Our starting design was a 74-residue minibinder of four helices, and it sat with its first helix against a thioesterase family protein from Alphaproteobacteria. All the structures and outcomes that follow are computational predictions, not experimental measurements.

The target sequence: MNPIIRFVITLVSASLASRVGVDDVTRTRMRVLPNDLDLNLHMTNARYLAIFDIAGMEFMIRAGLGRLMVGRGLRPLIGGRMIRHRFGVRPFERFTVSTRVLCWDDKWFYLDQRMETGRGVAAVVLTKGLVRDAGRAQTVRPDELLRSIGAAREAPSITPEIARWLAAEQMLRVQDDC

The starting binder: SRRARRLADEIISLLLYFLQFFLRQQGASESVLDGVADAFIDHRRRSGLTGGIESSPKALFKTNEEQRREIEED

The two are predicted to dock like this:
Amino acid sequence: MNPIIRFVITLVSASLASRVGVDDVTRTRMRVLPNDLDLNLHMTNARYLAIFDIAGMEFMIRAGLGRLMVGRGLRPLIGGRMIRHRFGVRPFERFTVSTRVLCWDDKWFYLDQRMETGRGVAAVVLTKGLVRDAGRAQTVRPDELLRSIGAAREAPSITPEIARWLAAEQMLRVQDDC
Amino acid sequence: SRRARRLADEIISLLLYFLQFFLRQQGASESVLDGVADAFIDHRRRSGLTGGIESSPKALFKTNEEQRREIEED
């Protein structure tokens, strides 16, 4: 229940906010609510990810991707995440989720999201996501997607943290036997 | 006004479209996800916002198994 209300408020607000470019950072302001915490006053891992998802949707909407996705039947898909927890949040604490695109390749966008509090950064998430064209049953290349919203530019170099994350994922690759 | 109504309809479209994505990430069942997809399609039809996705509306909302396959695709 509570995540749905936060979802609605954030997306309505994002729909009315100024547009951002692919190089910009969105800052989604939120507050720790009692429903975000378990009986030990700890926020669960699932709740952190829900909060980061809502903030990521603000970025997509403000970047102009929301209208494009609805208009062309494009779907965001998350292919993987890495979360680093630094310290727990407190009841009613105000925080801001920053969202930025670090880089992209020929398939994936790589995002950095941070839960920022007055006491420092409580958590950091690296996310890899792609955009699927449901009507054509194919993945939309990041450069094509950015061109479609008037934000075409050369991709930044893959950052060291993403490069190392991808190398680790390759080691976890599972091959099916026949 | 007509502009305010049109804006509200577009915002509701965004909400329903992204709600399906959000609930999938939260582990919602296929029946819940199908219900949200149906609500999106119904809203678009009732509002006259039929551009972009009319030819195969159900193809827009893949099952969890199909999504998993697309993510693993190289």
């Amino acid at each position: 229940m509570n995540p749905i209300i936060r979802f609605v408020i954030t997306l309505v607000s994002a729909s009315l906010a100024s547009r951002v470019g692919v190089d910009d950072v969105t800052r989604t302001r939120m507050r720790v609510l009692p429903n975000d915490l378990d009986l030990n006053l700890h926020m669960t891992n699932a709740r952190y990810l829900a909060i980061f998802d809502i903030a990521g949707m603000e970025f997509m909407i403000r970047a102009g991707l929301g209208r494009l996705m609805v208009g062309r039947g494009l779907r965001p898909l998350i292919g993987g995440r890495m979360i680093r927890h630094r310290f727990g949040v407190r009841p009613f604490e105000r925080f801001t989720v920053s969202t930025r695109v670090l880089c992209w390749d020929d398939k994936w966008f790589y995002l950095d999201q941070r839960m920022e509090t007055g006491r420092g950064v409580a958590a950091v998430v690296l996310t890899k996501g792609l955009v699927r064209d449901a009507g054509r049953a194919q993945t939309v290349r990041p450069d094509e997607l950015l061109r479609s919203i008037g934000a075409a530019r050369e991709a930044p170099s893959i950052t060291p943290e993403i490069a190392r994350w991808l190398a680790a994922e390759q080691m976890l690759r599972v091959q099916d036997d026949c | 006004s007509r502009r305010a109504r049109r804006l509200a309809d577009e915002i509701i479209s965004l909400l329903l479209y992204f709600l399906q994505f959000f609930l999938r990430q939260q582990g919602a069942s296929e029946s819940v996800l199908d219900g949200v997809a149906d609500a999106f399609i119904d809203h678009r039809r009732r509002s006259g916002l039929t551009g972009g996705i009319e030819s195969s509306p159900k193809a827009l909302f893949k099952t969890n198994e199909e999504q998993r396959r697309e993510i693993e695709e190289d």

On helix 1, the binder's L14, L15, Y17, F18, F21 and F22 covered a largely hydrophobic patch that included target F7, L11, M57, M69 and V70. On helix 4, binder Q67 and I71 rested on target L77, and binder E70 formed a salt bridge with target R132.

The first mutant changed D to R at position 34, S to H at position 56 and A to G at position 59. With these changes, the binder was expected to bind more tightly, and it became the parent sequence. Position 34, in helix 2, had no stable contact before or after. In helix 3, the histidine reached target G135, which the serine had not, and the glycine grazed target R75 as well as A134. Target R75 also traded a backbone hydrogen bond from binder L60 for a salt bridge with binder E70. No single change could yet be credited.

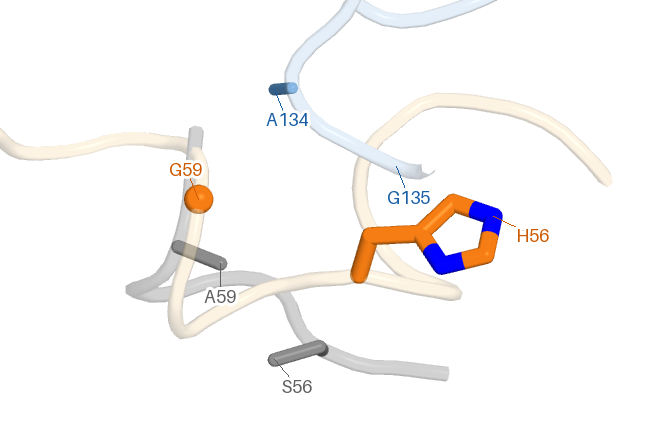
S to H at position 56 and A to G at position 59 are shown near target A134 and G135, with old side chains gray, new ones orange and target residues blue. Only one of the repeated predictions is pictured each time, with dashes for its possible hydrogen bonds; the text counts only contacts that most of the models share.

Next came H to S at position 56 and G to A at position 59. For this binder, the two reversions were predicted to be binding-neutral, and the parent sequence stood. The contact with target G135 vanished, and the alanine again just brushed target A134. This mutant differed from the start only by R34, which suggested that the arginine supplied the earlier gain, though no contact explained how.

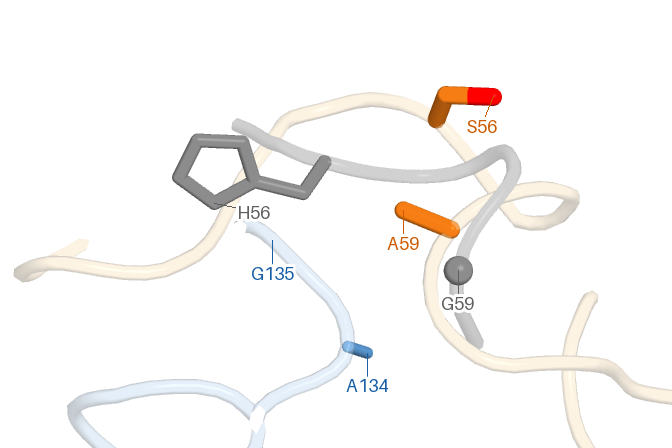
H to S at position 56 and G to A at position 59 are shown beside target A134 and G135.

We then came to L to F at position 14, G to P at position 51 and E to Q at position 73. Predicted binding after these changes was reduced, and they were dropped. The leucine had lain against target I61 and G66, and the larger ring also reached target S15, R67 and V70. In the binder's loops, the proline lost the glycine's faint touch on target G71, while the glutamine lost a salt bridge to target R132 and a backbone hydrogen bond to target K107. Crowding, loop strain or lost charge could each have been responsible.

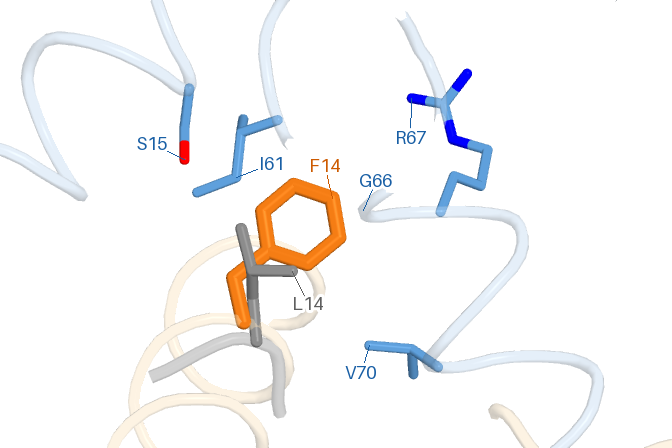
L to F at position 14 is shown among target S15, I61, G66, R67 and V70.

Another mutant combined Y to G at position 17 with E to K at position 73. Its modelled interface bound much as before, and it was not kept. The tyrosine had packed against target M69, V70, G73 and L74 and hydrogen-bonded to the L74 backbone, whereas glycine only skimmed target M69 and R75. The lysine gave up the links to target K107 and R132. Binder S13 and L14 settled onto target V70, perhaps compensating in part.

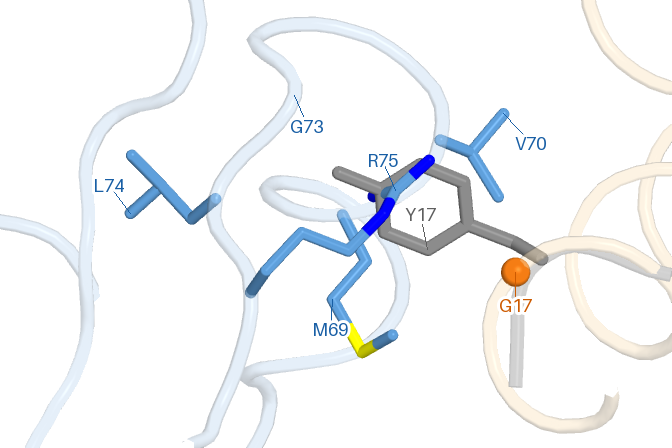
Y to G at position 17 is shown with target M69, V70, G73, L74 and R75.

Then there was Y to F at position 17, alone. If tested, this mutant was expected to come out ahead of the parent sequence, which it replaced. The hydrogen bond to target L74 went with the hydroxyl, but the ring stayed on target M69 and V70 and now met P76. A purely nonpolar ring may have seated better here, with no hydroxyl to strip of water.

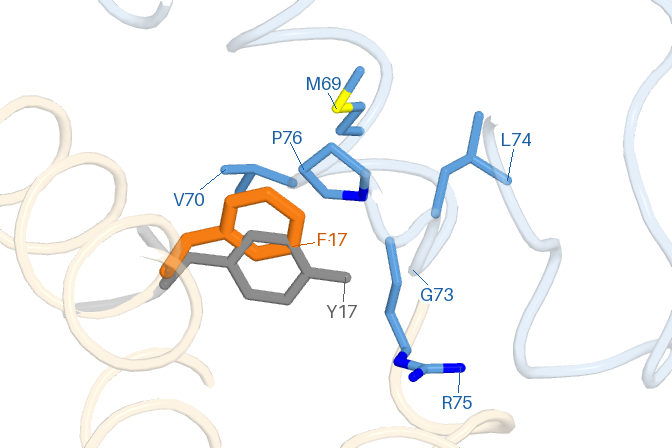
Y to F at position 17 is shown by target M69, V70, L74 and P76.

With D to R at position 38, the binder was expected to bind about as tightly, so the parent sequence stayed. Neither side chain at this helix 2 position made a lasting contact with the target. A salt bridge appeared elsewhere, between binder D74 and target R132, without apparent benefit.

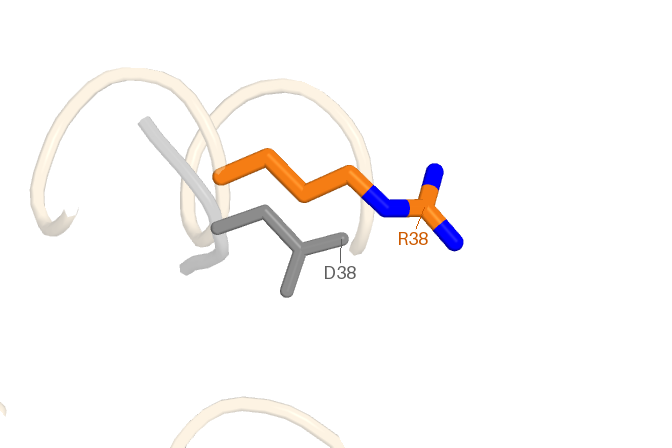
D to R at position 38 is shown, with no target residue near enough to draw.

E to A at position 65 was likewise computed to be binding-neutral and was left behind. This helix 4 residue had no stable contact in either form, so its charge seemed dispensable, although binder G59 did pick up a backbone hydrogen bond to target R75.

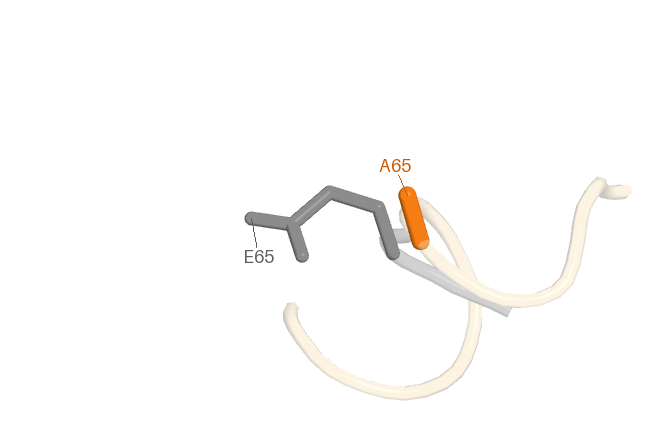
E to A at position 65 is shown without target residues, as none lies close enough.

After L to R at position 7 and I to L at position 53, predicted binding was essentially unchanged, and neither was adopted. In helix 1, the leucine had rested on target L16, which the arginine scarcely reached. In helix 3, a glancing contact moved from target G73 to V70. Both positions appeared to be peripheral.

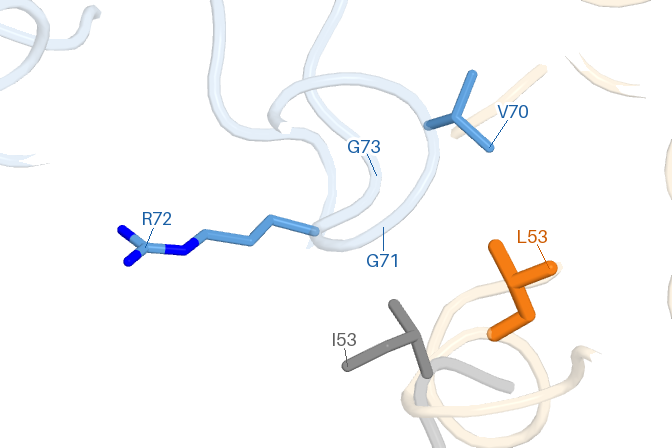
I to L at position 53 is shown near target V70, G71, R72 and G73.

The following mutant paired D to R at position 38 with P to E at position 57. Its interface was predicted to bind better, and it became the parent sequence. Neither position held a contact before or after, but binder F17 gained packing on target R75, binder F18 regained target M69, and binder G52 made a backbone hydrogen bond with target G71. Since R38 alone had been neutral, the gain pointed to E57 or to the pair. Proline lacks a backbone amide hydrogen, so removing it from helix 3 may have let that region settle differently.

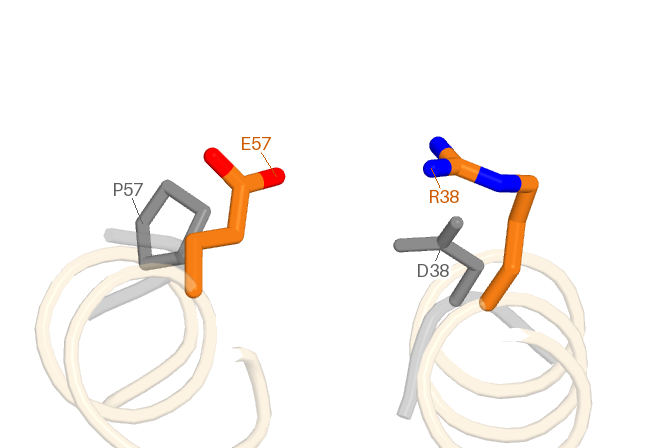
D to R at position 38 and P to E at position 57 are shown, with the target too distant to draw.

If K to E at position 58 were tested, it was expected to finish level with the parent sequence, which was retained. Both side chains lay against target A134 from helix 3. An alanine side chain offers no charge to pair with, which may explain the indifference.

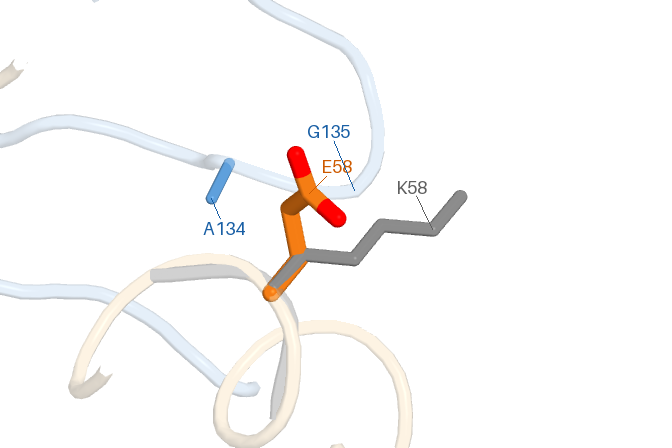
K to E at position 58 is shown next to target A134 and G135.

With H to S at position 56, now on its own, the binder was predicted to bind about as tightly, and the histidine stayed. In this parent sequence, it packed on target V70 and G73 and hydrogen-bonded to the backbone of target M69 and V70. Serine kept only a light touch on V70 and G73, so those hydrogen bonds apparently added little overall.

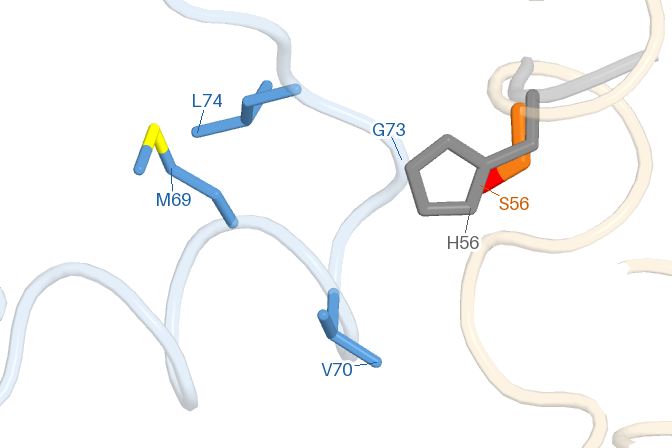
H to S at position 56 is shown with target M69, V70, G73 and L74.

For this binder, F to N at position 18 was predicted to be binding-neutral and was not taken forward. The ring had been surrounded by target F7, L11, M57, M60, I61, G66 and M69. The small, polar asparagine kept only F7 and M57, and binder F21 and F22 lost their hold on target M57. Such a loss of hydrophobic packing would ordinarily be costly, and the contacts did not explain the tolerance.

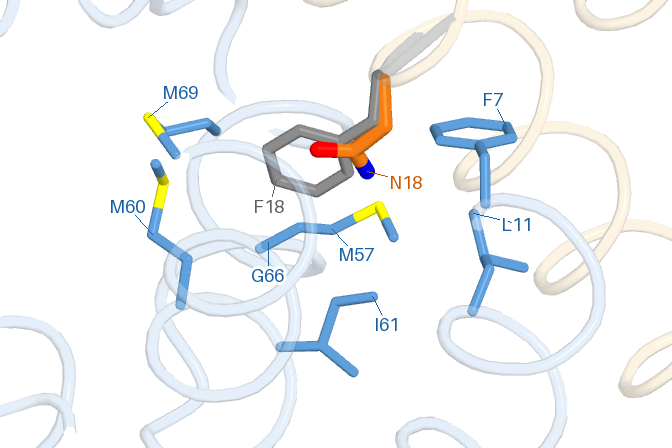
F to N at position 18 is shown amid target F7, L11, M57, M60, I61, G66 and M69.

After L to F at position 7 and E to D at position 70, computed binding was about the same, and the parent sequence remained. The phenylalanine packed on target L16, which the leucine by then only grazed. The shorter aspartate preserved the salt bridges to target R75 and R132, suggesting that either acid could serve between these arginines.

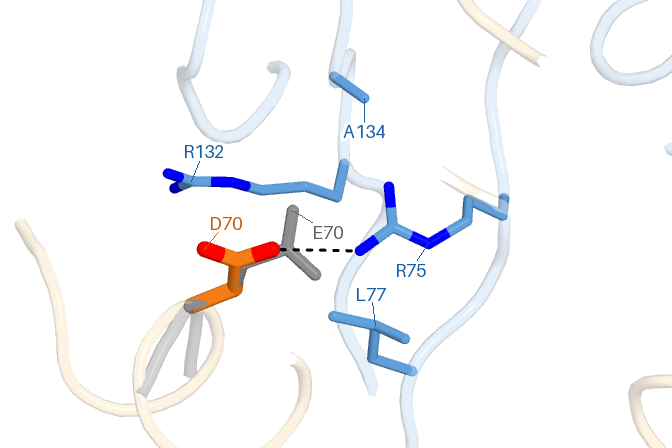
E to D at position 70 is shown with target R75, L77, R132 and A134.

For the mutant with F to I at position 17, the interface was predicted to bind worse, and the phenylalanine was kept. Isoleucine still met target M69 and V70 but lost L74, R75 and P76, and nearby packing along helix 1 shifted. The branched side chain probably could not match the ring's reach. Still, glycine had been tolerated in place of tyrosine, alongside another change, so size alone was not the explanation.

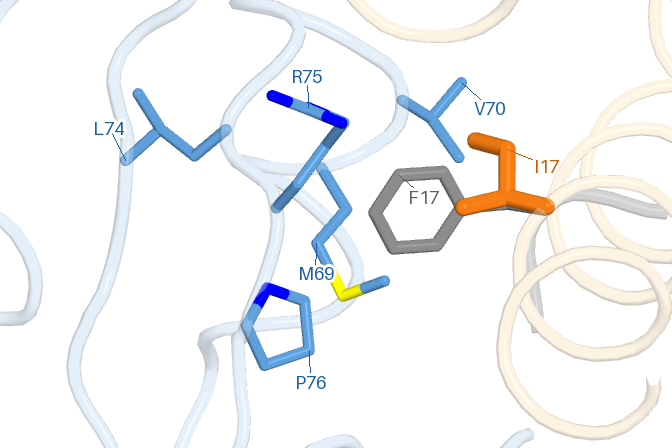
F to I at position 17 is shown against target M69, V70, L74, R75 and P76.

If L to F at position 19 and S to N at position 55 were tested together, they were expected to come out level with the parent sequence, and they were set aside. The ring added target I4 to the leucine's contact with target F7, but binder F22 lost target I4 and D53. The asparagine kept the serine's hydrogen bond to target D133 while exchanging bonds to the backbone of target G73 and G135 for one to R72. Gains and losses may have cancelled.

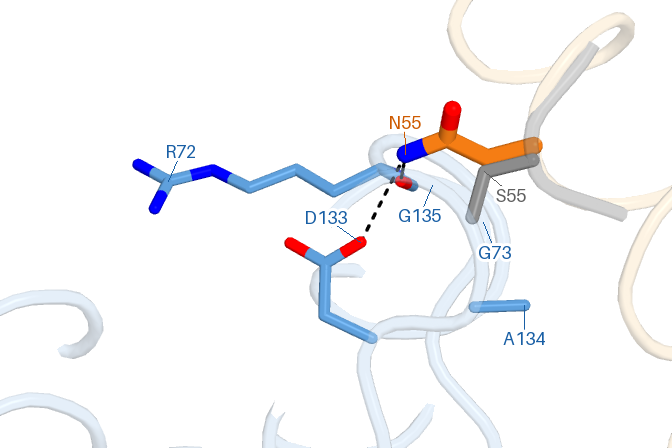
S to N at position 55 is shown among target R72, G73, D133, A134 and G135.

That left the mutant carrying F17, R34, R38, H56, E57 and G59 as the best overall, predicted to bind far better than the start, with a confidently modelled interface.

Its sequence: SRRARRLADEIISLLLFFLQFFLRQQGASESVLRGVARAFIDHRRRSGLTGGIESHEKGLFKTNEEQRREIEED

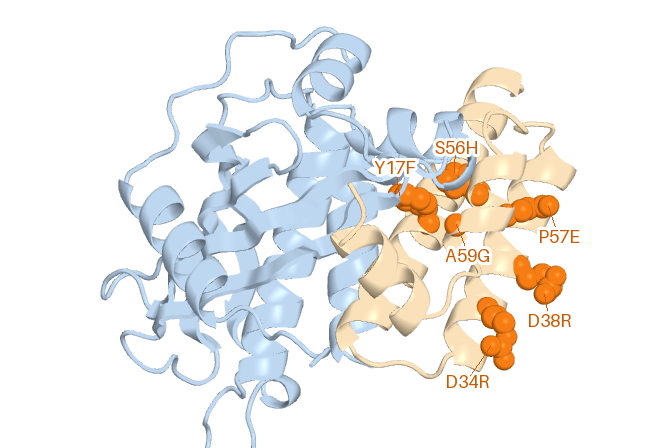
The final complex is shown with the target pale blue, the binder pale orange and the side chains that differ from the start as orange spheres.

So what did the predictions favor against this target? They favored a hydrophobic face on helix 1, with binder L14, L15, F18, F21 and F22 covering the patch around target F7, L11 and M57, although position 18 tolerated asparagine. The clearest preference was at binder position 17, where phenylalanine, reaching from target M69 to P76, outdid tyrosine and isoleucine. On helix 4, the models kept Q67 and I71 on target L77 and accepted either acid at position 70 facing target R75 and R132. Away from the contacts, they appeared to favor binder R34, and E57 in place of proline when R38 was present. They argued against isoleucine at position 17 and against the combination of F14, P51 and Q73, and gave no reward for extra bulk at the edges in the mutants carrying F7 or F19.